# Side-chain requirements of a minibinder against a DUF2147 domain

The surface covered by the binder was an exposed strand edge and the adjoining loop of a DUF2147 domain-containing protein from Hyphomicrobiales. It offered backbone groups for hydrogen bonding and a hydrophobic patch bordered by charged residues.

Target sequence: MIDLLASSIVAVFTGLLSGPSAMATPFGIWQRADAQIEARFYPCGDKLCARVTAAKDKTARVRSGTALIQSAAKTGHNMWEGPVLDIDSSRTVAGVITLQGSETLSLKGCTATVFCRIDTWHRVK

Starting 67-residue minibinder: QELDINVVFLFLADDITAEERAEAEDLAYDYLRKYPRFAENGEIRLEITDRAQLERFKREMRALLAE

In silico complex, binder last:
């Protein structure tokens, strides 16, 4: 696991590679596959949170700062569960977030309990 | 295809009739007509594993459609 602090911006040129190893993490900037929504995924205590950082829909009711994931508890190695905003219906639904490698995650949100939409998100940074 | 909707219907209980499945599918399509953007941006799935889920889905979907 490699936790690169902003200190890598300091351009440490000692030639020493002492940083931790990289592991897949849900944290960072992600973009939904349709490119309409970008969000920051971040730790909130021991939970997963996310807020919209950009939205391209010109009639969007969603703007920067909108809470996409309010507090999702880790339920598996690469899985979190908790309330998520379904941006397209403006409803909060029960969500399941699954990390599918370092560059892809799946966000599943269900209406009427079992009628679900599954969105793919790709890492930006 | 003219219809670019990727909807997966899974009825995994053996006591649900063809008529009940058709009604559930009709309700799902009614929702997609009311909220067409829901279908544009991902995989849509209805998975019913027992009769209790079917009845709950029908009740909740009818309430959503009445809004």
């Amino acid at each position: 696991m490699i936790d690169l602090l902003a200190s890598s911006i300091v351009a440490v040129f000692t030639g020493l590679l002492s940083g931790p190893s990289a592991m897949a993490t849900p944290f960072g900037i992600w973009q939904r596959a349709d490119a309409q929504i970008e969000a920051r995924f971040y730790p909130c205590g021991d939970k997963l949170c996310a807020r919209v950082t950009a939205a391209k829909d010109k009639t969007a009711r969603v703007r920067s700062g909108t809470a996409l994931i309010q507090s999702a508890a880790k339920t598996g190695h690469n899985m979190w569960e908790g309330p998520v905003l379904d941006i397209d219906s403006s409803r909060t639904v029960a969500g399941v977030i699954t990390l599918q490698g370092s560059e892809t995650l799946s966000l599943k949100g269900c209406t009427a309990t079992v009628f679900c939409r599954i969105d793919t998100w790709h890492r930006v940074k | 295809q003219e219809l670019d909707i990727n909807v997966v219907f899974l009825f995994l209980a053996d006591d649900i009739t063809a008529e009940e499945r058709a009604e559930a599918e009709d309700l799902a399509y009614d929702y997609l007509r009311k909220y067409p953007r829901f279908a544009e941006n991902g995989e849509i799935r209805l998975e019913i594993t027992d009769r209790a889920q079917l009845e709950r889905f029908k009740r909740e979907m009818r309430a959503l459609l009445a809004e």

In the starting complex, E43, R45 and E47 of the binder's second strand paired through their backbones with target I118, C116 and V114. Side chains from this strand and all three helices gathered around target F115, while the binder's C-terminal end reached target R91.

All structures and all gains or losses in binding were computed, and none was checked by experiment. Each design was made from, and compared with, the best one so far, called the working design.

## 1. F57A

F57, in the binder's third helix, lay against target A112, V114 and F115. With alanine in its place, predicted binding was far weaker, and the starting sequence remained the working design. No reliable complex emerged, probably because a methyl group could not cover the hydrophobic surface left by the ring.

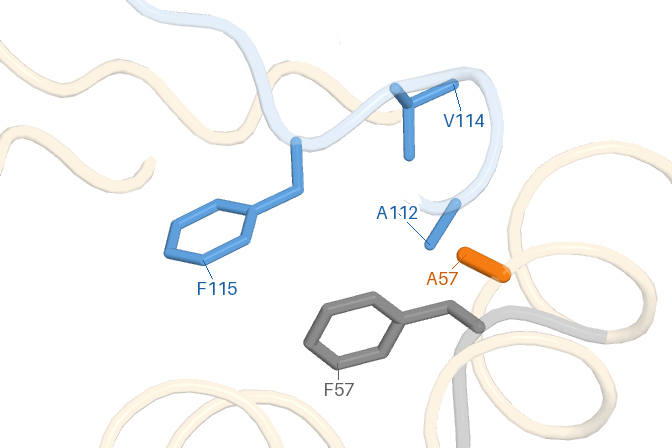
F57A beside target A112, V114 and F115, with the old side chain gray, the new one orange and target residues blue. Dashes in these pictures mark polar contacts in a single prediction; a bond that most other predictions lack is treated as absent in the text.

## 2. G42P and L64I

Binder loop residue G42 grazed target R117, I118 and D119, and L64 in the third helix rested on target R91. The modelled interaction got stronger, and both replacements entered the working design.

P42 and I64 made much the same contacts as their predecessors. Binder F38 left target F115, binder N41 left target D34, and binder E60 lost its hydrogen bond to the target T113 backbone. The contacts therefore did not explain the gain, although proline may have stiffened the loop leading into the pairing strand.

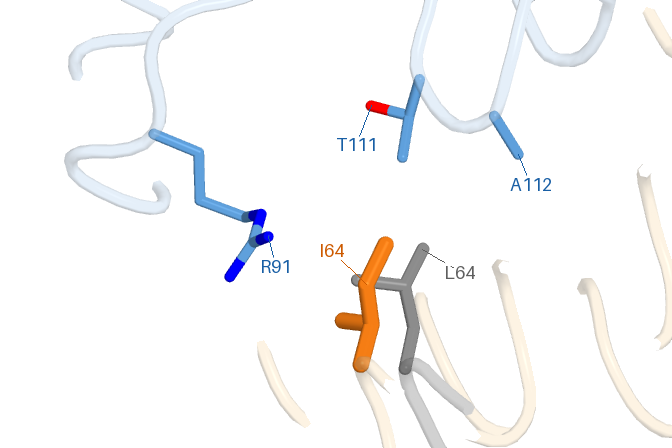
L64I with target R91, T111 and A112.

## 3. Y31D, P42E, E60A and I64A

Y31 in the binder's first helix touched target T111 and F115, and P42 lay at the margin near target R117 to D119. Binder E60 and I64 met target A112 and R91, respectively. This design was far less likely to bind, by the model, and had no dependable placement. Exchanging an aromatic ring for a carboxylate beside target F115 was a plausible cause, but its effect could not be separated from the others.

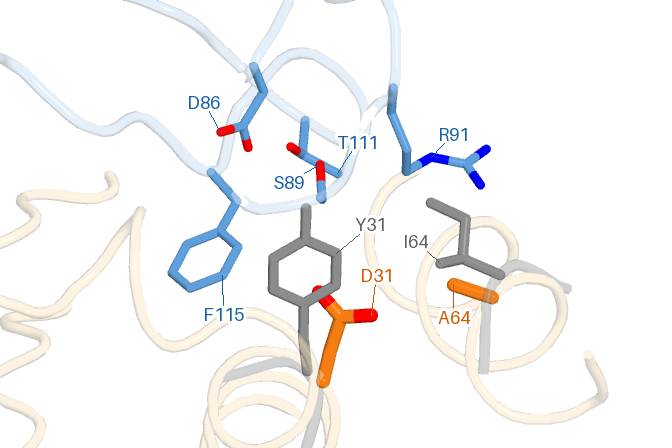
Y31D and I64A, laid onto the earlier pose, with target D86, S89, R91, T111 and F115.

## 4. E43I and E60N

Binder E43 both paired with and leaned on target I118, while E60 in the third helix touched target A112. The result was inferior by the score. I43 kept the backbone hydrogen bond but not the packing, and N60 still met target A112, now joined by binder M61. A more hydrophobic side chain at position 43 thus did not ensure better packing, though either replacement could have caused the decline.

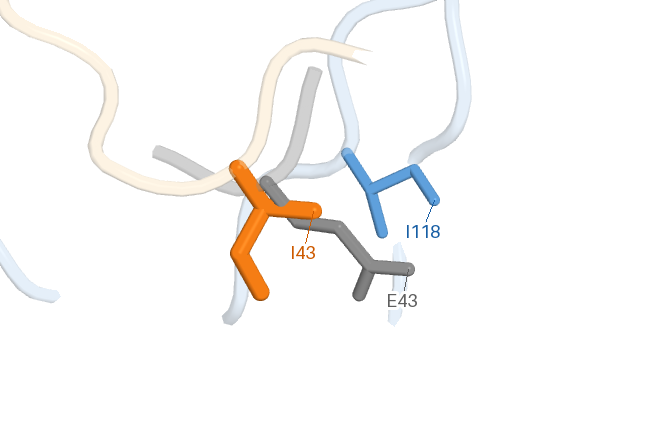
E43I next to target I118.

## 5. I64F

Binder I64 sat against target R91, near the end of the third helix. Phenylalanine made the modelled interaction much weaker. The binder could no longer be placed with confidence, which suggested that a large, rigid ring did not fit where leucine and isoleucine had.

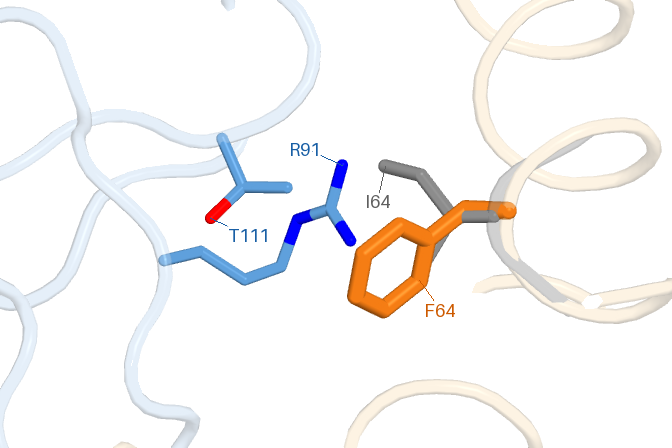
I64F, laid onto the earlier pose, with target R91 and T111.

## 6. Y35N, P36M, L46V and I64K

Binder loop residue Y35 contacted target S89, and P36 in the second helix brushed target D88. On the binder's strand, L46 covered target V114 and F115, while I64 adjoined target R91. Predicted binding was far weaker, with no trustworthy arrangement of the chains. Smaller side chains at 35 and 46 may have cost packing, and K64 may have been repelled by the target arginine.

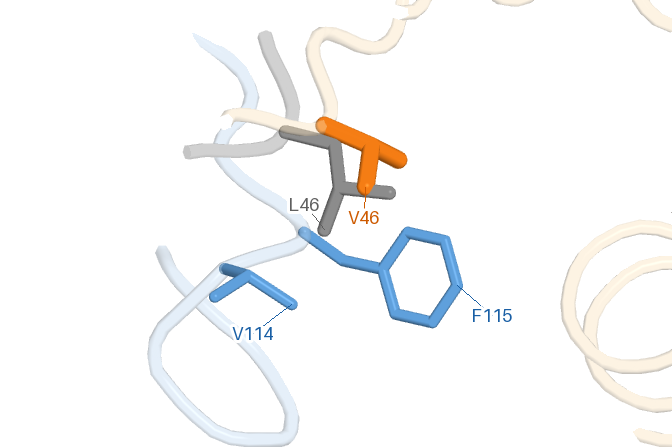
L46V with target V114 and F115.

## 7. A28V, P36E, E43I and I44V

A28 in the binder's first helix touched target F115, and P36 lay just within reach of target D88. Binder E43 paired with target I118, and I44 packed against target F115 and R117. By the model, this design was less likely to bind.

E36 formed a salt bridge with target R117 but approached the like charges of target D86 and D88, and binder R37 came close to target R61. I43 kept its position's contacts. V28 and V44 still touched target F115, but V44 no longer reached target R117, and binder Y31 and L32 lost target T111 and F115, respectively. Repulsion and looser packing may have outweighed the new salt bridge.

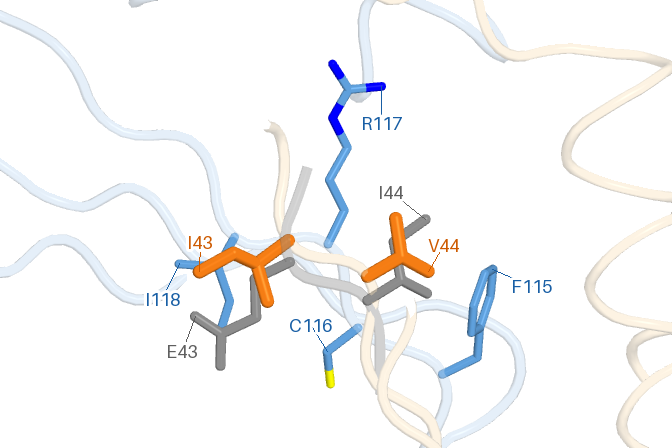
E43I and I44V along target F115, C116, R117 and I118.

## 8. A39S and F57A

The backbone of A39, in the binder's second helix, hydrogen-bonded to target D34, and binder F57 covered target A112, V114 and F115. The pair proved far inferior by the score and gave no convincing complex. Since F57A alone had behaved similarly in design 1, loss of the ring was probably sufficient.

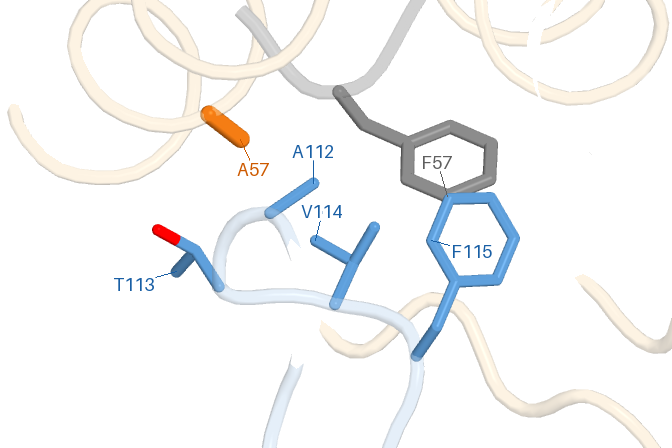
F57A with target A112, T113, V114 and F115.

## 9. P42E, L46F, F57L and M61I

Binder P42 skimmed target R117 to D119. Binder L46, F57 and M61 all met target F115, with L46 and F57 also on target V114 and F57 on target A112. The modelled interaction became far weaker, and the binding geometry was uncertain. The replacements around target F115 were all hydrophobic, so shape may have mattered as well as polarity, although P42E could also have contributed.

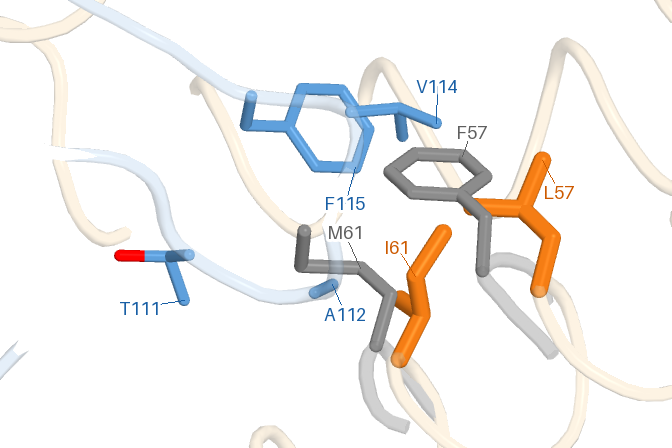
F57L and M61I around target T111, A112, V114 and F115.

## 10. F38W

In the working design, F38 of the binder's second helix lay against target A60. Predicted binding was stronger with tryptophan, and the replacement was carried forward.

W38 hydrogen-bonded to target D86 and packed against target D88, T111, F115, C116 and R117. Binder E60 regained its bond to the target T113 backbone and M61 reached target A112, although I44 lost target R117. The indole probably suited this partly polar site because it combines a broad packing face with an NH donor that phenylalanine lacks.

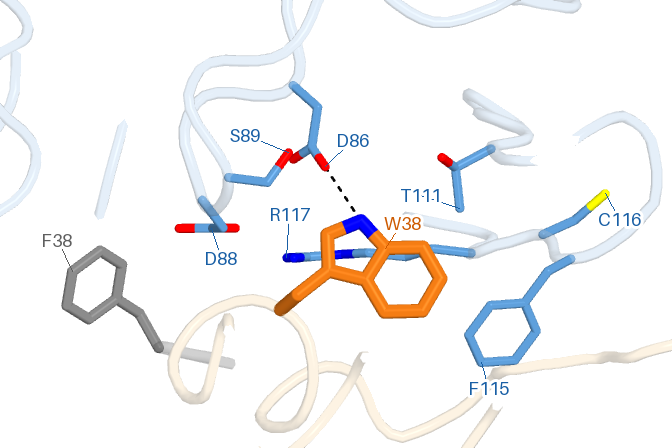
F38W, with the old binder laid onto the new pose, among target D86, D88, T111, F115, C116 and R117.

## 11. N41K and R45N

Binder loop residue N41 now rested on target R117 and hydrogen-bonded to target D119 and the I118 backbone. Binder R45 paired with target C116. The design was much less likely to bind, by the model.

N45 preserved the backbone bond, but K41 found no lasting partner, and binder W38 lost its bond to target D86 and its packing on target F115 and C116. Binder Y31 gained a hydrogen bond to target T111, while R37 pressed against the like-charged target R117. The bonds from N41 may have helped to keep the tryptophan seated.

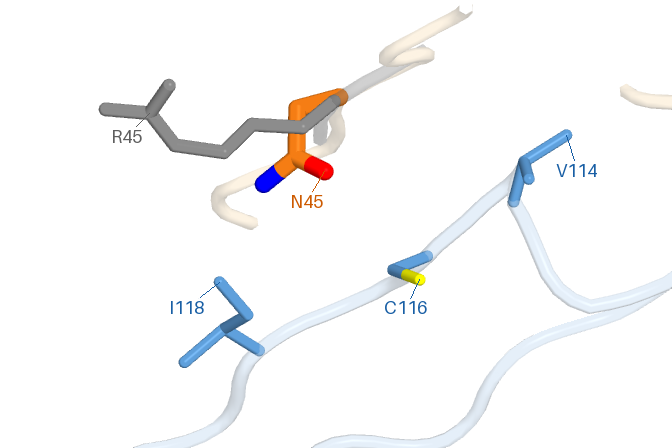
R45N opposite target V114, C116 and I118.

## 12. V7A, W38R, N41D and E47N

Binder loop residue V7 made only glancing contact with target F115, and W38 occupied the site between target D86 and F115. Binder N41 engaged target R117 to D119, and E47 paired with target V114. Predicted binding became far weaker.

The binder shifted. R38 formed a salt bridge with target D119 but lay near target R32 and R117, and D41 formed one with target R117. A7 and N47 had no persistent contacts, and binder E43 separated from target I118 as P42 moved onto target C116 and I118. The new salt bridges apparently could not compensate for the lost indole and strand pairing.

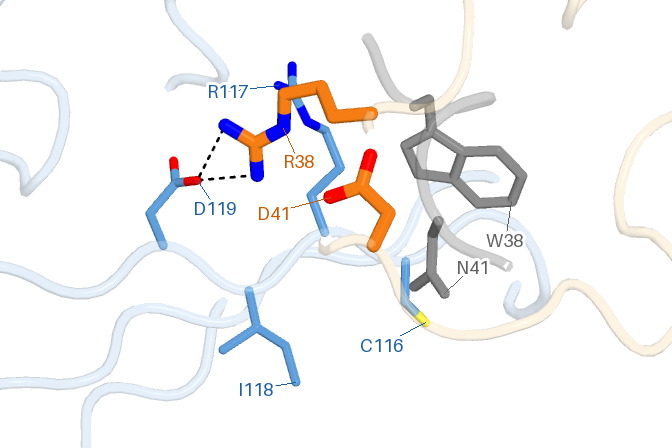
W38R and N41D, with the old binder laid onto the new pose, near target C116, R117, I118 and D119.

## 13. L46P

L46, within the binder's pairing strand, lay over target V114 and F115. The proline design was far inferior by the score. P46 touched the same residues and binder I48 reached target V114, but the hydrogen bonds from binder R45 to target C116 and from binder R56 to target T113 disappeared. Proline, with its constrained backbone and missing amide hydrogen, probably distorted the strand.

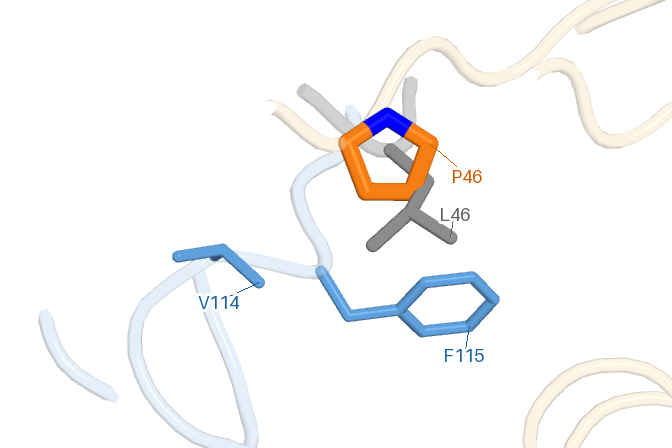
L46P beside target V114 and F115.

## 14. L32V, E43K, L46K and E60D

Binder L32, in the first helix, touched target F115, E43 paired with target I118, and L46 covered target V114 and F115. Binder E60 met target A112 and hydrogen-bonded to target T113. The modelled interaction got much weaker, and no credible pose was found. A lysine charge on the hydrophobic patch was a likely liability, and the shorter side chains at 32 and 60 may have added to it.

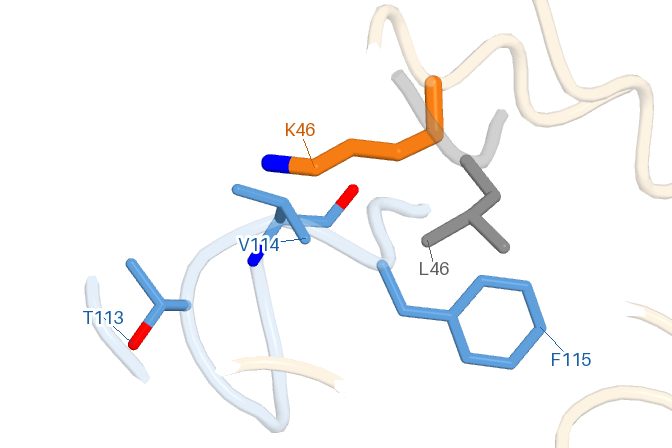
L46K, laid onto the earlier pose, with target T113, V114 and F115.

## 15. L46D and I64L

Binder L46 packed against target V114 and F115, and I64 against target R91. By the model, the resulting design was far less likely to bind.

D46 stayed on the patch and hydrogen-bonded to the backbone of target F115 and C116, while L64 only skirted target R91, T111 and A112. The bonds from binder E43 to target I118 and from binder R56 to target T113 were lost. Burying a carboxylate probably cost more than its new bonds returned, though the effect of restoring leucine at 64 was not isolated.

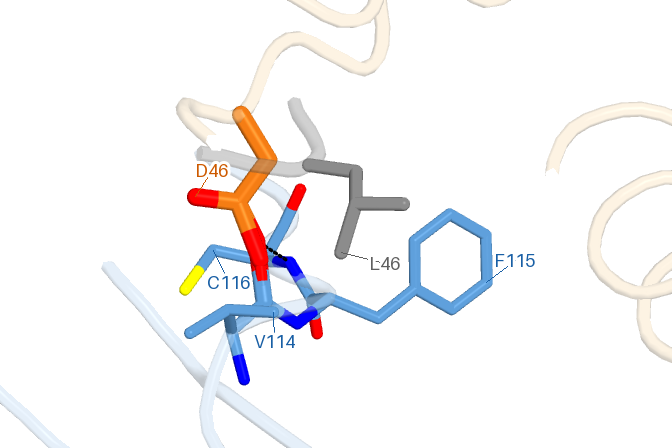
L46D with target V114, F115 and C116.

## 16. L12F, A28G, E47A and F57Y

Binder loop residue L12 had no consistent target contact, A28 touched target F115, E47 paired with target V114, and F57 covered target A112, V114 and F115. This combination was superior by the score and became the working design.

Y57 retained the contacts of the old ring, and binder W38 added packing against target D86. F12 remained out of steady contact, G28 and A47 only grazed their former partners, and binder Q53 left target V114. These contacts did not clearly explain the gain, and no single replacement could be credited.

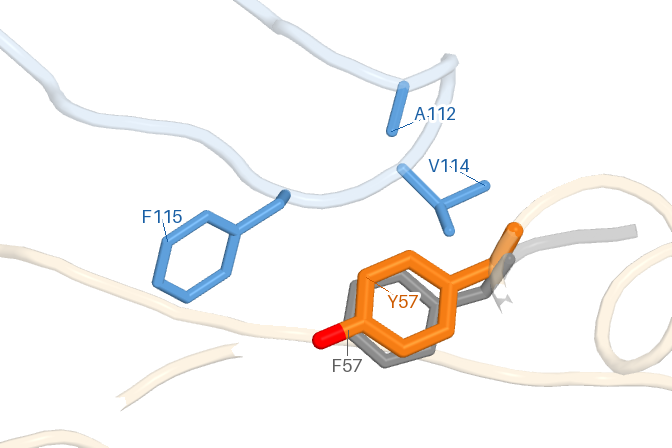
F57Y against target A112, V114 and F115.

## 17. W38I and M61Y

Binder W38 hydrogen-bonded to target D86 and lay among target D88, T111 and F115 to R117. M61, in the third helix, touched target A112 and F115. Predicted binding was much weaker, and the complex could not be modelled reliably. Isoleucine lacked both the breadth and the donor of the indole, and tyrosine may have crowded a space suited to flexible methionine.

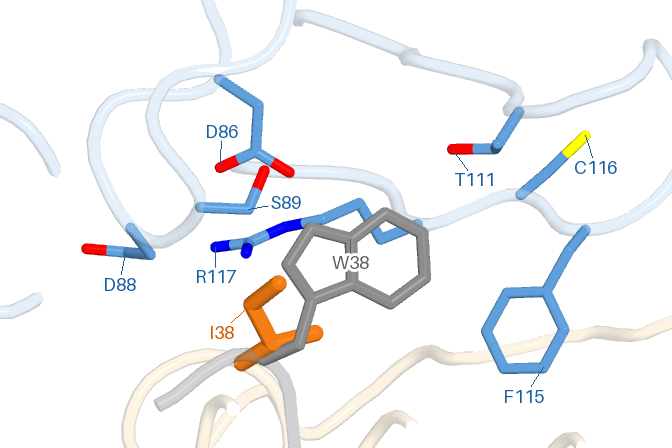
W38I among target D86, D88, T111, F115, C116 and R117.

## 18. I44T

I44, on the binder's strand, rested against target F115. With threonine the modelled interaction got weaker, so isoleucine was kept. T44 still touched target F115, and binder Q53 regained target V114. No lost contact accounted for the decline, but a smaller, more polar side chain presumably made a poorer partner for the ring.

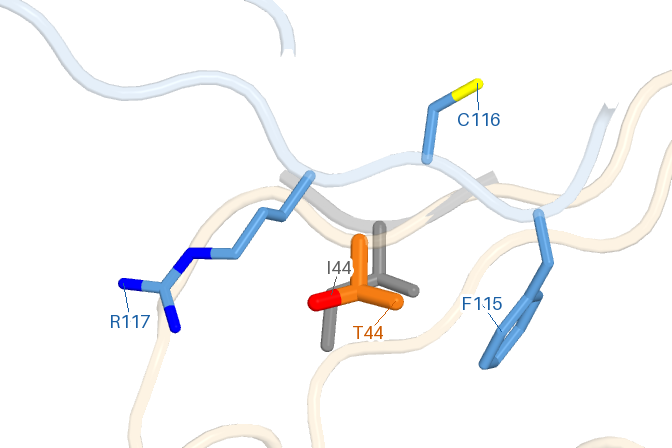
I44T with target F115, C116 and R117.

## The final design and what the target favored

Design 16 was the best overall, and its predicted binding was far stronger than that of the starting design. It carried L12F, A28G, F38W, G42P, E47A, F57Y and L64I, and its interface was modelled with confidence.

Final sequence: QELDINVVFLFFADDITAEERAEAEDLGYDYLRKYPRWAENPEIRLAITDRAQLERYKREMRAILAE

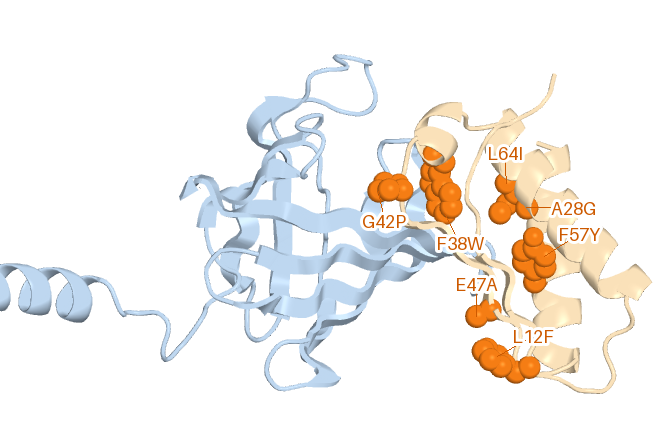
The final complex, with the target pale blue, the binder pale orange and side chains that differ from the start as orange spheres.

The predictions favored a binder that paired with the target's strand edge through the backbones of positions 43 and 45 and enclosed target F115 with Y31, L32, I44, L46, M61 and an aromatic ring at 57, either phenylalanine or tyrosine. Tryptophan at 38, which joined this packing to a hydrogen bond with target D86, was the only gain traced to a single replacement. At the rim, the favored design used N41 to hydrogen-bond with target I118 and D119, E60 to bond with target T113, and isoleucine at 64 to pack against target R91. Salt bridges linked binder R37 to target D88 and binder E67 to target R91.

The predictions disfavored removing the ring at binder position 57, or placing proline at 46, threonine at 44 or phenylalanine at 64. Less directly, the combined replacements argued against charges at 31 and 46, beside the hydrophobic patch, and against giving up W38 or N41, even in exchange for new salt bridges.